A patch of exposed tryptophans, aliphatic side chains and glycine-rich loop, bordered by positive charges, poses a mixed chemical problem: a binder has to cover the greasy surface while giving partners to the polar groups it buries. Here that patch belonged to a PRELI/MSF1 domain-containing protein from Cordycipitaceae, and the binder was a helical miniprotein of 66 residues. All the structures and outcomes described were computed, with each mutation judged at a predicted interface rather than measured.

Target sequence: MKVFSNAVTFNYSWDEVSSANWQKYGPWNNKSEHVIAVDTLSRRVDPATGILRTERLIACRQSAPDWMKSLMGSKMDESFVYEASYVDPATRTVTMVSQNLTWSNLVSVQEEVVYRPLGDHQTQFTQTANITALCGGWQRIKNSIEDTLVNRFKENAVKGREGFERVLEMSRIVFAEEREKALREKLAL

Starting binder: MKLLSKEKYNLEEALEVLKEYMDSNGFSDKEFKKVKKVFKELSDGDEEFSLEDVRDFMRIIEFMKQ

Predicted starting complex, target first:
């Protein structure tokens, strides 16, 4: 098993981050090119807790060792990931958990992302990915699979941060315009 | 427990097991040539493989069908 961990501070409030999370796969994010398609499977608010739960199926470009790609061909070009996200207003937390669906007999990839407030104007992002190749006896195969995926997480972390920062910037601009419009309408200016 | 012995394969024996597995599952000779090349590359000169090593690689071969 290999573990990837990452932490970033965004200079945006938790309210801004939780709102922008809806649009992280949208057109404002130009750094999510590894993501081929996103399907929302469900979206529900638990009436007892107020927690918003969203389930997504995500098609991504797959990373695999060269020897594995030579055996599998185009089947290694794509993978599917299940994501469940939770927006909890009571604890002011956004949590996203992910599990690979394709190749799950060869590798388990479990990811957790958490956004928590860090004061009134900042949000802490934390990310942990657990990567376990299921080839138990042949260490060279295990290391090859796990190291390839850890390096992919490292590369994607830089791009993912940059892309989400752009979504946050655009969301802030849109909110500012809507607030100004509402103020003008109230004042009949 | 000495009644449980390790089962070992040399390179030729491992490839014979993989060939028989692939033939039984409808893989072509061309596909086996790829498997043989990759198995040899991953073995990196090792001459001894456990039953688990061979089973692990059979799992990988299964994904070639899908």
């Amino acid at each position: 098993m290999k573990v990837f961990s990452n932490a970033v501070t965004f200079n945006y409030s938790w309210d801004e981050v939780s709102s922008a999370n809806w649009q992280k796969y949208g057109p404002w994010n130009n750094k999510s090119e590894h993501v081929i398609a996103v399907d929302t499977l469900s979206r529900r608010v638990d009436p007892a807790t107020g927690i918003l739960r969203t389930e997504r199926l995500i098609a991504c470009r797959q990373s695999a060792p060269d020897w594995m790609k030579s055996l599998m061909g185009s089947k290694m070009d794509e993978s599917f990931v299940y994501e469940a996200s939770y927006v909890d207003p009571a604890t002011r937390t956004v949590t996203m958990v992910s599990q690979n669906l394709t190749w799950s007999n060869l590798v388990s990839v479990q990811e957790e992302v958490v956004y928590r407030p860090l004061g009134d104007h900042q949000t802490q992002f934390t990310q942990t990915a657990n990567i376990t190749a299921l080839c138990g006896g042949w260490q060279r195969i295990k290391n090859s699979i796990e190291d390839t995926l850890v390096n992919r997480f490292k590369e994607n972390a830089v791009k993912g941060r940059e892309g989400f920062e752009r979504v946050l910037e655009m969301s802030r601009i849109v909110f500012a315009e809507e607030r100004e419009k509402a103020l003008r309408e109230k004042l009949a200016l | 427990m000495k009644l449980l012995s390790k089962e070992k394969y040399n390179l030729e024996e491992a490839l014979e097991v993989l060939k028989e597995y692939m033939d039984s599952n409808g893989f072509s000779d061309k596909e086996f040539k790829k498997v043989k090349k990759v198995f040899k590359e991953l073995s990196d000169g090792d001459e001894e493989f456990s039953l688990e090593d061979v089973r692990d690689f059979m799992r990988i071969i299964e994904f070639m069908k899908q």

In the starting model, the binder's second and third helices and the loop between them met the target's Trp67, Leu71 and Met72, its Trp103 loop, and the stretch from Leu134 to Ile141. Each candidate was made from, and compared with, the template, meaning the best design so far.

The first candidate, p.Gln66Ala, was predicted to be tolerated. The binder's last residue hydrogen-bonded to the target's Lys75 through its own backbone, which alanine did equally well. Binder Asp44 also came to rest against the target's Arg140, but the template stayed.

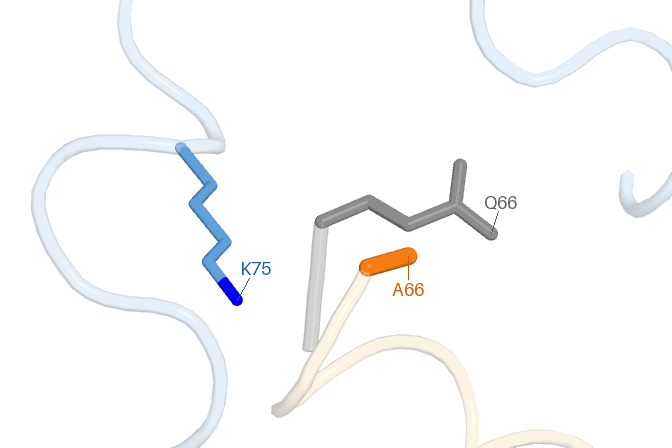
The p.Gln66Ala mutation beside target Lys75, with the old side chain gray, the new one orange and target residues blue. In every panel, a dashed line is a polar contact in that particular model; only those that persist from model to model count as bonds in the text.

In the third helix, p.Arg59Met was predicted to be tolerated too, and was not kept. Arginine had donated a hydrogen bond to the backbone of the target's Leu134, whereas methionine made no lasting contact. That bond apparently contributed little, perhaps because water was an equally good partner.

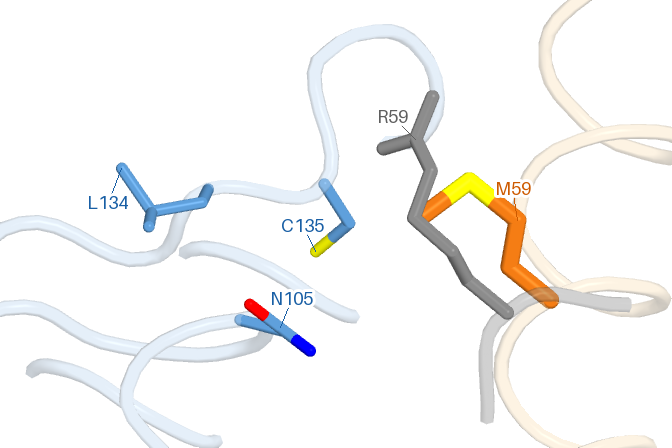
The p.Arg59Met mutation with target Asn105, Leu134 and Cys135.

The mutation p.Leu42Tyr was predicted to be damaging. From the second helix, leucine had nestled against the target's Trp67, Trp138 and Ile141, its backbone bonding to Arg140. With tyrosine, the binder could not be placed reliably. A rigid, hydroxyl-tipped ring probably fitted this hydrophobic recess poorly.

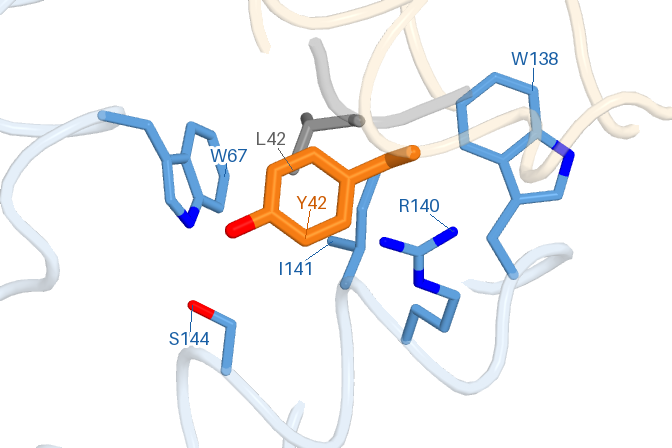
The p.Leu42Tyr mutation among target Trp67, Trp138, Arg140 and Ile141.

Near the end of the third helix, p.Phe63Tyr was predicted to be tolerated. The ring still lay against the target's Met72, Trp103, Asn105 and Leu106, and its hydroxyl bonded to the backbone of Ser104 and Asn105. These bonds may only have repaid the cost of stripping water from the hydroxyl. The template kept phenylalanine.

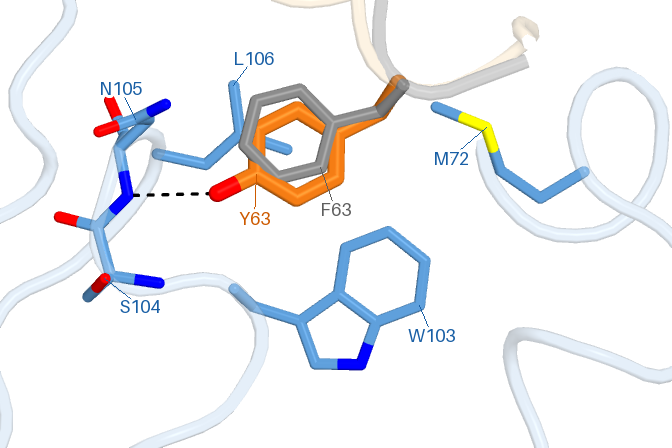
The p.Phe63Tyr mutation with target Met72 and Trp103 through Leu106.

For p.Leu42Met, the prediction was a tolerated change. Methionine preserved leucine's contacts and added packing against the target's Arg140, as did binder Asp44. A flexible, nonpolar chain could presumably adapt where tyrosine could not, but it offered no gain and leucine remained.

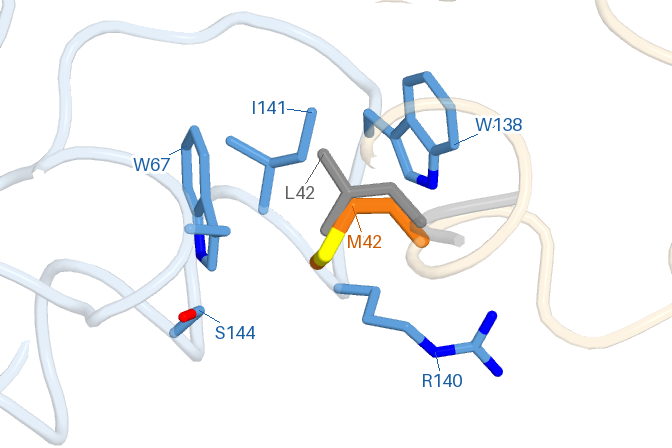
The p.Leu42Met mutation among target Trp67, Trp138, Arg140 and Ile141.

At the C-terminus, p.Gln66Ser was predicted to be tolerated, leaving the template unchanged. Serine only grazed the target's Lys75, so even the backbone bond there seemed dispensable.

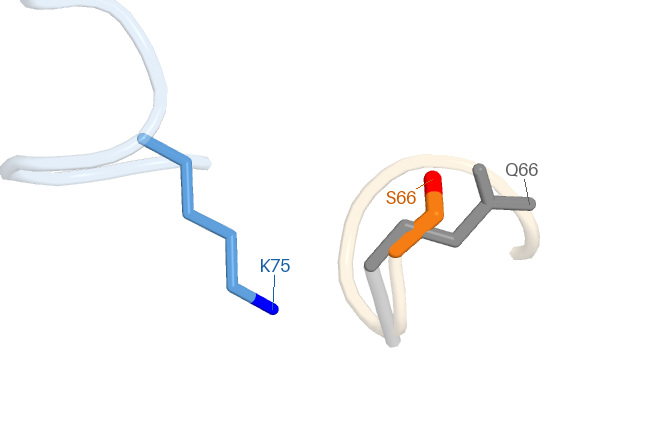
The p.Gln66Ser mutation beside target Lys75.

Together, p.Val38Ala, p.Asp46Phe and p.Asp56Arg were predicted to be severely damaging, and no dependable complex emerged. Binder Val38 had covered the target's Trp67 and Leu71, and Asp46 had formed a salt bridge with Arg140. Binder Asp56 had touched Cys135 and bonded to the backbone of Gly136, Gly137 and Trp138. A carboxylate suits a loop's exposed amide hydrogens, which arginine cannot satisfy, but any of these mutations could have been responsible.

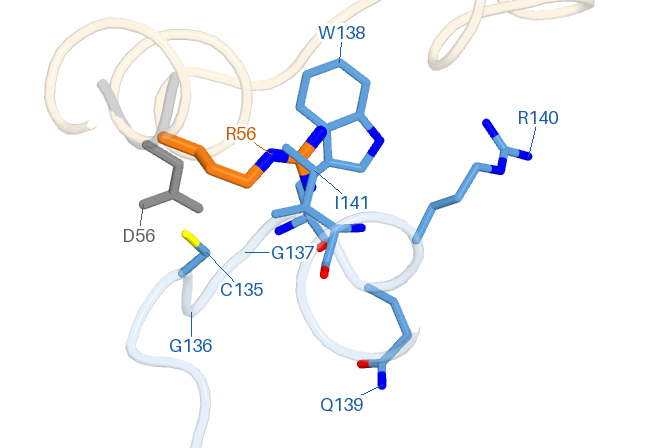
The p.Asp56Arg mutation, laid onto the template's pose, with target Cys135 through Ile141.

The combination of p.Lys34Gln, p.Leu42Glu and p.Phe63Gly was predicted to be damaging, with the binding mode left uncertain. Binder Lys34 had merely brushed the target's Ser70 and Leu71. The likelier causes were a charge in Leu42's hydrophobic recess and the loss of Phe63's ring to glycine, which also weakens helices.

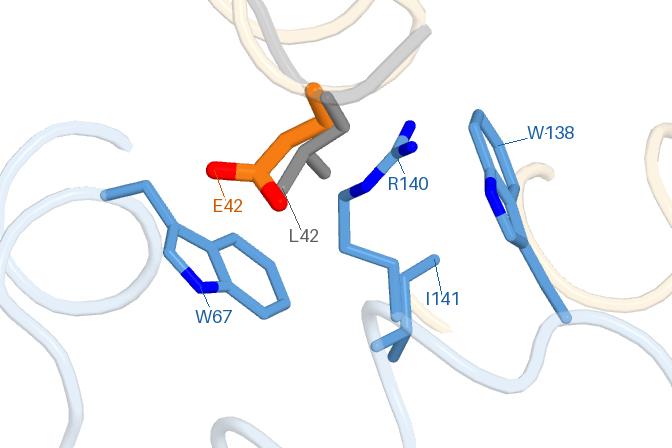
The p.Leu42Glu mutation, laid onto the template's pose, with target Trp67, Trp138, Arg140 and Ile141.

A candidate carrying p.Asp46Tyr, p.Arg59Val and p.Lys65Tyr was predicted to be severely damaging and had no trustworthy placement. The old residues had bonded to the target's Arg140, Leu134 and Lys75, respectively. Since Arg59 had already proved replaceable and Lys65 bonded through its backbone, the lost salt bridge was a reasonable suspect.

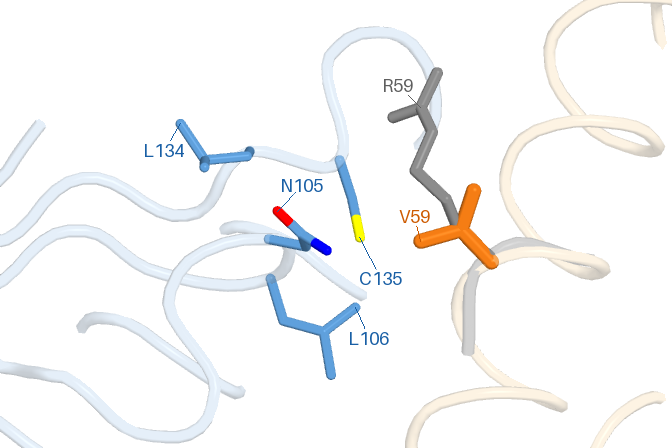
The p.Arg59Val mutation, laid onto the template's pose, with target Asn105, Leu106, Leu134 and Cys135.

In the third helix, p.Asp53Ala was predicted to be advantageous and became the template. Both residues packed against the target's Trp138, so the contacts alone did not explain the gain. Alanine probably spared a carboxylate from partial burial against the indole ring, and it also favors helices more than aspartate does.

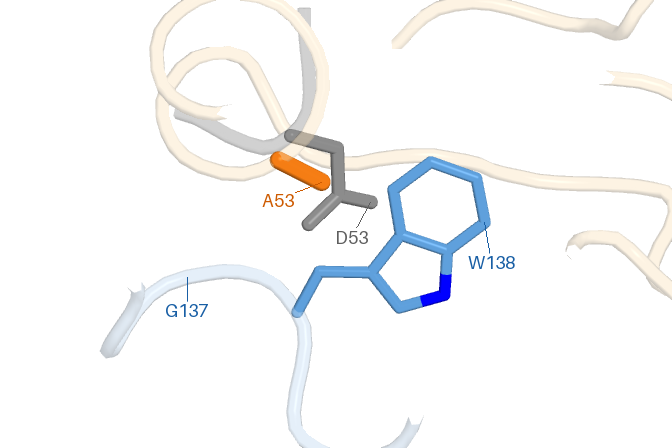
The p.Asp53Ala mutation with target Gly137 and Trp138.

On this template, p.Asp46Arg, p.Glu52His and p.Asp56Tyr were jointly predicted to be severely damaging. No convincing arrangement was found. Binder Glu52 had by now only skimmed the target's Gly137, so the other changes looked more serious: arginine would repel Arg140, and tyrosine would replace the carboxylate bonded to Gly136 and Gly137 with a bulky ring.

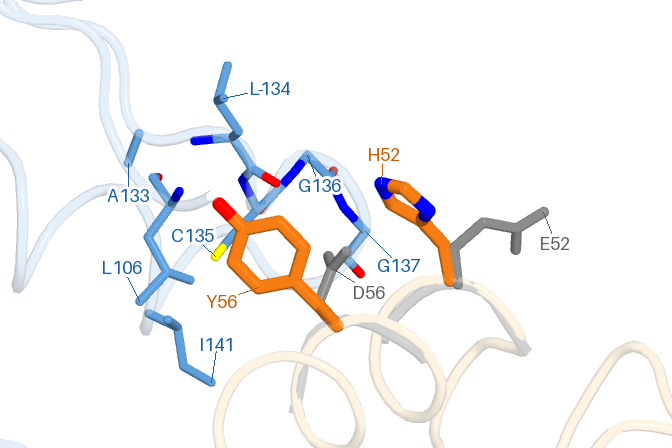
The p.Asp56Tyr and p.Glu52His mutations, laid onto the template's pose, with target Leu134 through Gly137.

The set p.Asp44Ile, p.Asp46Glu and p.Phe63Leu was predicted to be advantageous, and all three joined Ala53 in the template. In the binder's loop, Asp44 had hardly reached the target's Arg140, but Ile44 bonded to it through its backbone, while binder Ser43 lost a similar bond. The longer Glu46 kept the salt bridge, packed against Arg140 and Trp138, and hydrogen-bonded to Trp138. Binder Leu63 still met Met72, Trp103 and Leu106, though no longer Asn105. Glutamate's reach was an appealing explanation, but no mutation here was tested alone.

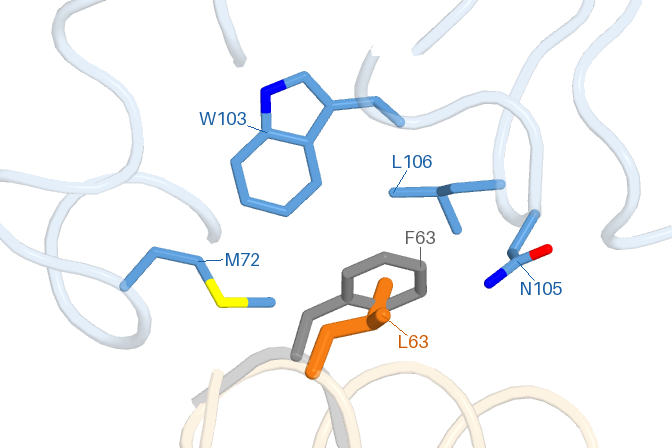
The p.Phe63Leu mutation with target Met72, Trp103, Asn105 and Leu106.

Next came p.Glu52Ser, predicted to be tolerated and not retained. Both side chains made only glancing contact with the target's Gly137, suggesting that this position needed neither length nor charge.

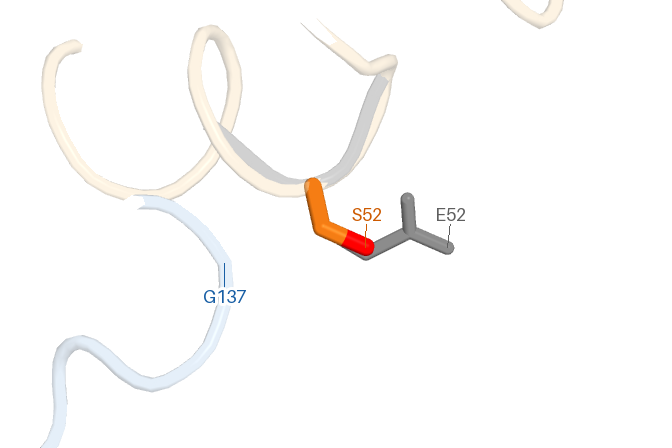
The p.Glu52Ser mutation beside target Gly137.

Combining p.Phe39Tyr, p.Ile44Asp and p.Met64Tyr was predicted to be damaging. Binder Tyr39 still packed on the target's Trp138, and Asp44 traded a backbone bond for packing and a salt bridge with Arg140. Tyr64 kept Met72 and the bond to Lys75, but exchanged packing on Leu71 for packing on Lys75. Despite gains elsewhere, including binder Val35 reaching Leu71, Glu46 lost its hold on Trp138 and its packing on Arg140. The two acids may have competed for one arginine, though the cause was not isolated.

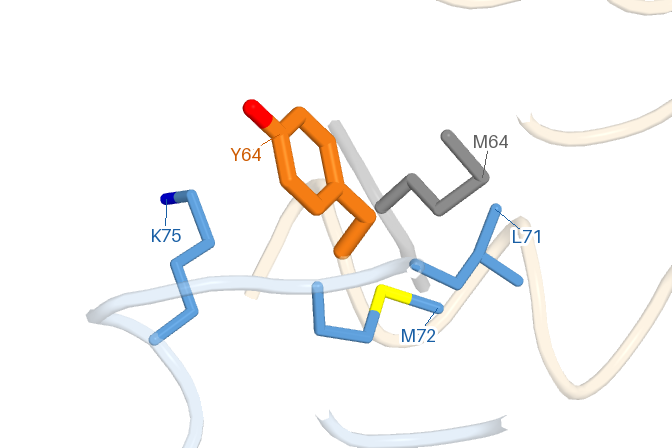
The p.Met64Tyr mutation with target Leu71, Met72 and Lys75.

The single mutation p.Phe57Met was predicted to be tolerated, and the template stood. Methionine took over the packing against the target's Trp138, suggesting that nonpolar bulk sufficed without a ring. Nearby contacts shifted without net effect: binder Asp56, for instance, swapped its bond to Gly136 for one to Trp138.

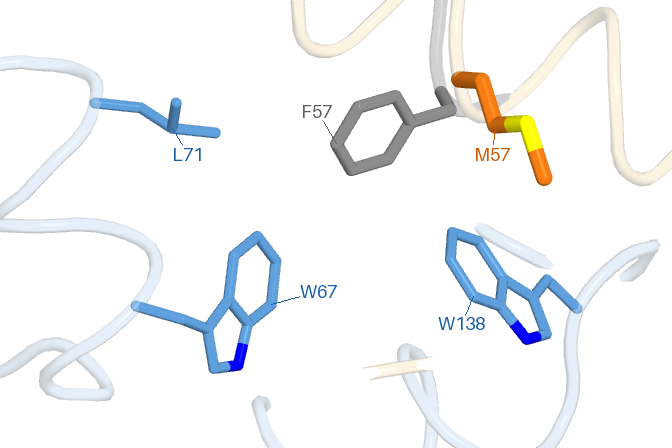
The p.Phe57Met mutation with target Trp67, Leu71 and Trp138.

With p.Glu46Phe, p.Glu52His and p.Arg59Asp, the predicted effect was severely damaging. Binder Phe46 leaned on the target's Arg140 but lost the salt bridge and all contact with Trp138. His52 remained marginal, and Asp59 gave up arginine's bonds to the backbone of Asn105 and Leu134. Position 46 again drew suspicion, although an acid facing backbone carbonyls at 59 could also have hurt.

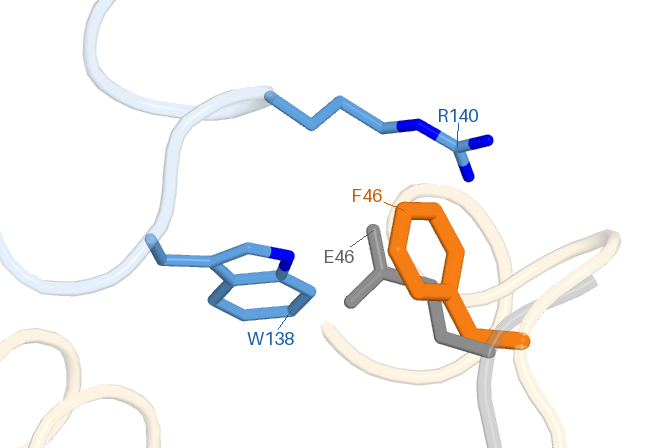
The p.Glu46Phe mutation with target Trp138 and Arg140.

The mutations p.Glu46Arg, p.Asp56Leu and p.Leu63Ala were predicted to be severely damaging as a group, yielding no credible docking. They removed the acid paired with the target's Arg140, the acid bonded to its glycine loop, and most of the side chain covering Met72, Trp103 and Leu106. Their separate costs were unknown.

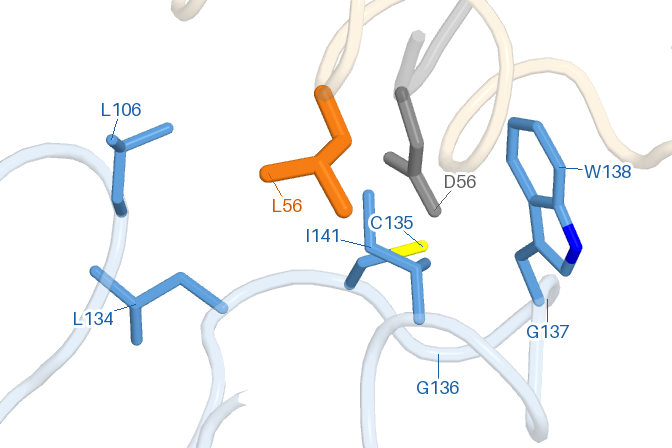
The p.Asp56Leu mutation with target Leu106, Leu134 through Trp138, and Ile141.

A candidate with p.Ser43Gln, p.Lys65Met and p.Gln66Met was predicted to be severely damaging, and its position on the target was unresolved. Binder Ser43 had lightly touched the target's Trp138 and Arg140, Lys65 had grazed Lys75, and Gln66 had bonded to Lys75 through its backbone. Such slight contacts did not account for the result.

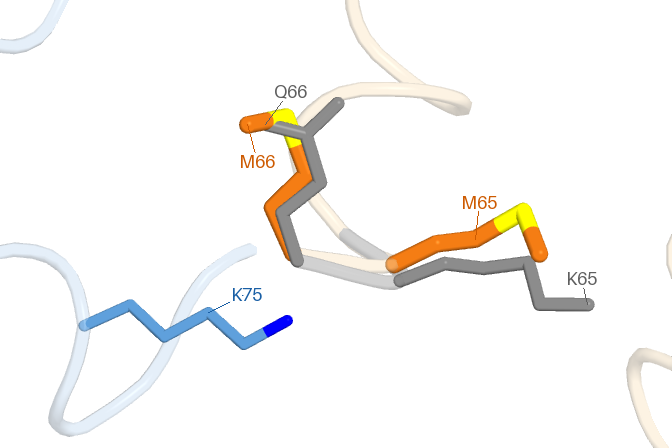
The p.Gln66Met and p.Lys65Met mutations, laid onto the template's pose, beside target Lys75.

The best design overall thus carried p.Asp44Ile, p.Asp46Glu, p.Asp53Ala and p.Phe63Leu. It was predicted to be far better than the start, with a confidently modelled interface.

Final binder: MKLLSKEKYNLEEALEVLKEYMDSNGFSDKEFKKVKKVFKELSIGEEEFSLEAVRDFMRIIELMKQ

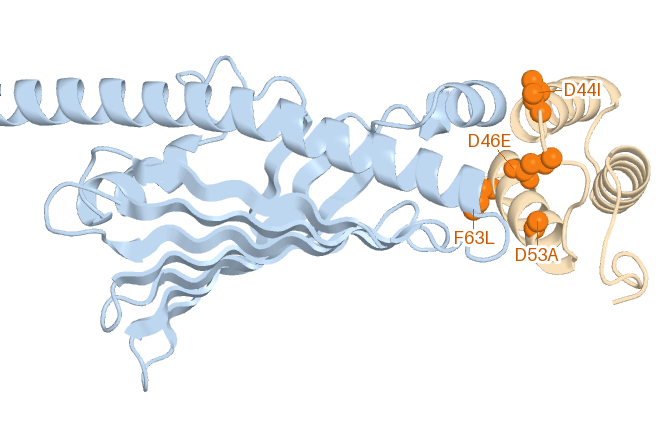
The final complex, with the target pale blue, the binder pale orange and side chains that differ from the start as orange spheres.

For this target, the predictions favored a nonpolar face with precisely placed acids. Binder Phe39, Leu42, Phe49, Ala53 and Phe57 surrounded the target's Trp138, while Val38, Ile60, Leu63 and Met64 covered the patch formed by Trp67, Leu71, Met72, Trp103 and Leu106. Position 42 suited leucine or methionine rather than tyrosine, 53 preferred alanine to aspartate, 57 accepted methionine, and 63 accommodated leucine or an aromatic ring. Among polar contacts, the models favored an acid at 46 for Arg140, glutamate in the best design, and aspartate at 56 for the glycine loop's backbone. Every candidate that removed either acid fared far worse, though always alongside other mutations. Positions 52, 59 and 66 tolerated the single changes tried. The predictions argued against replacing those acids with aromatic, aliphatic or positive side chains and, more tentatively, against putting a charge at 42 or shrinking 63 to alanine or glycine.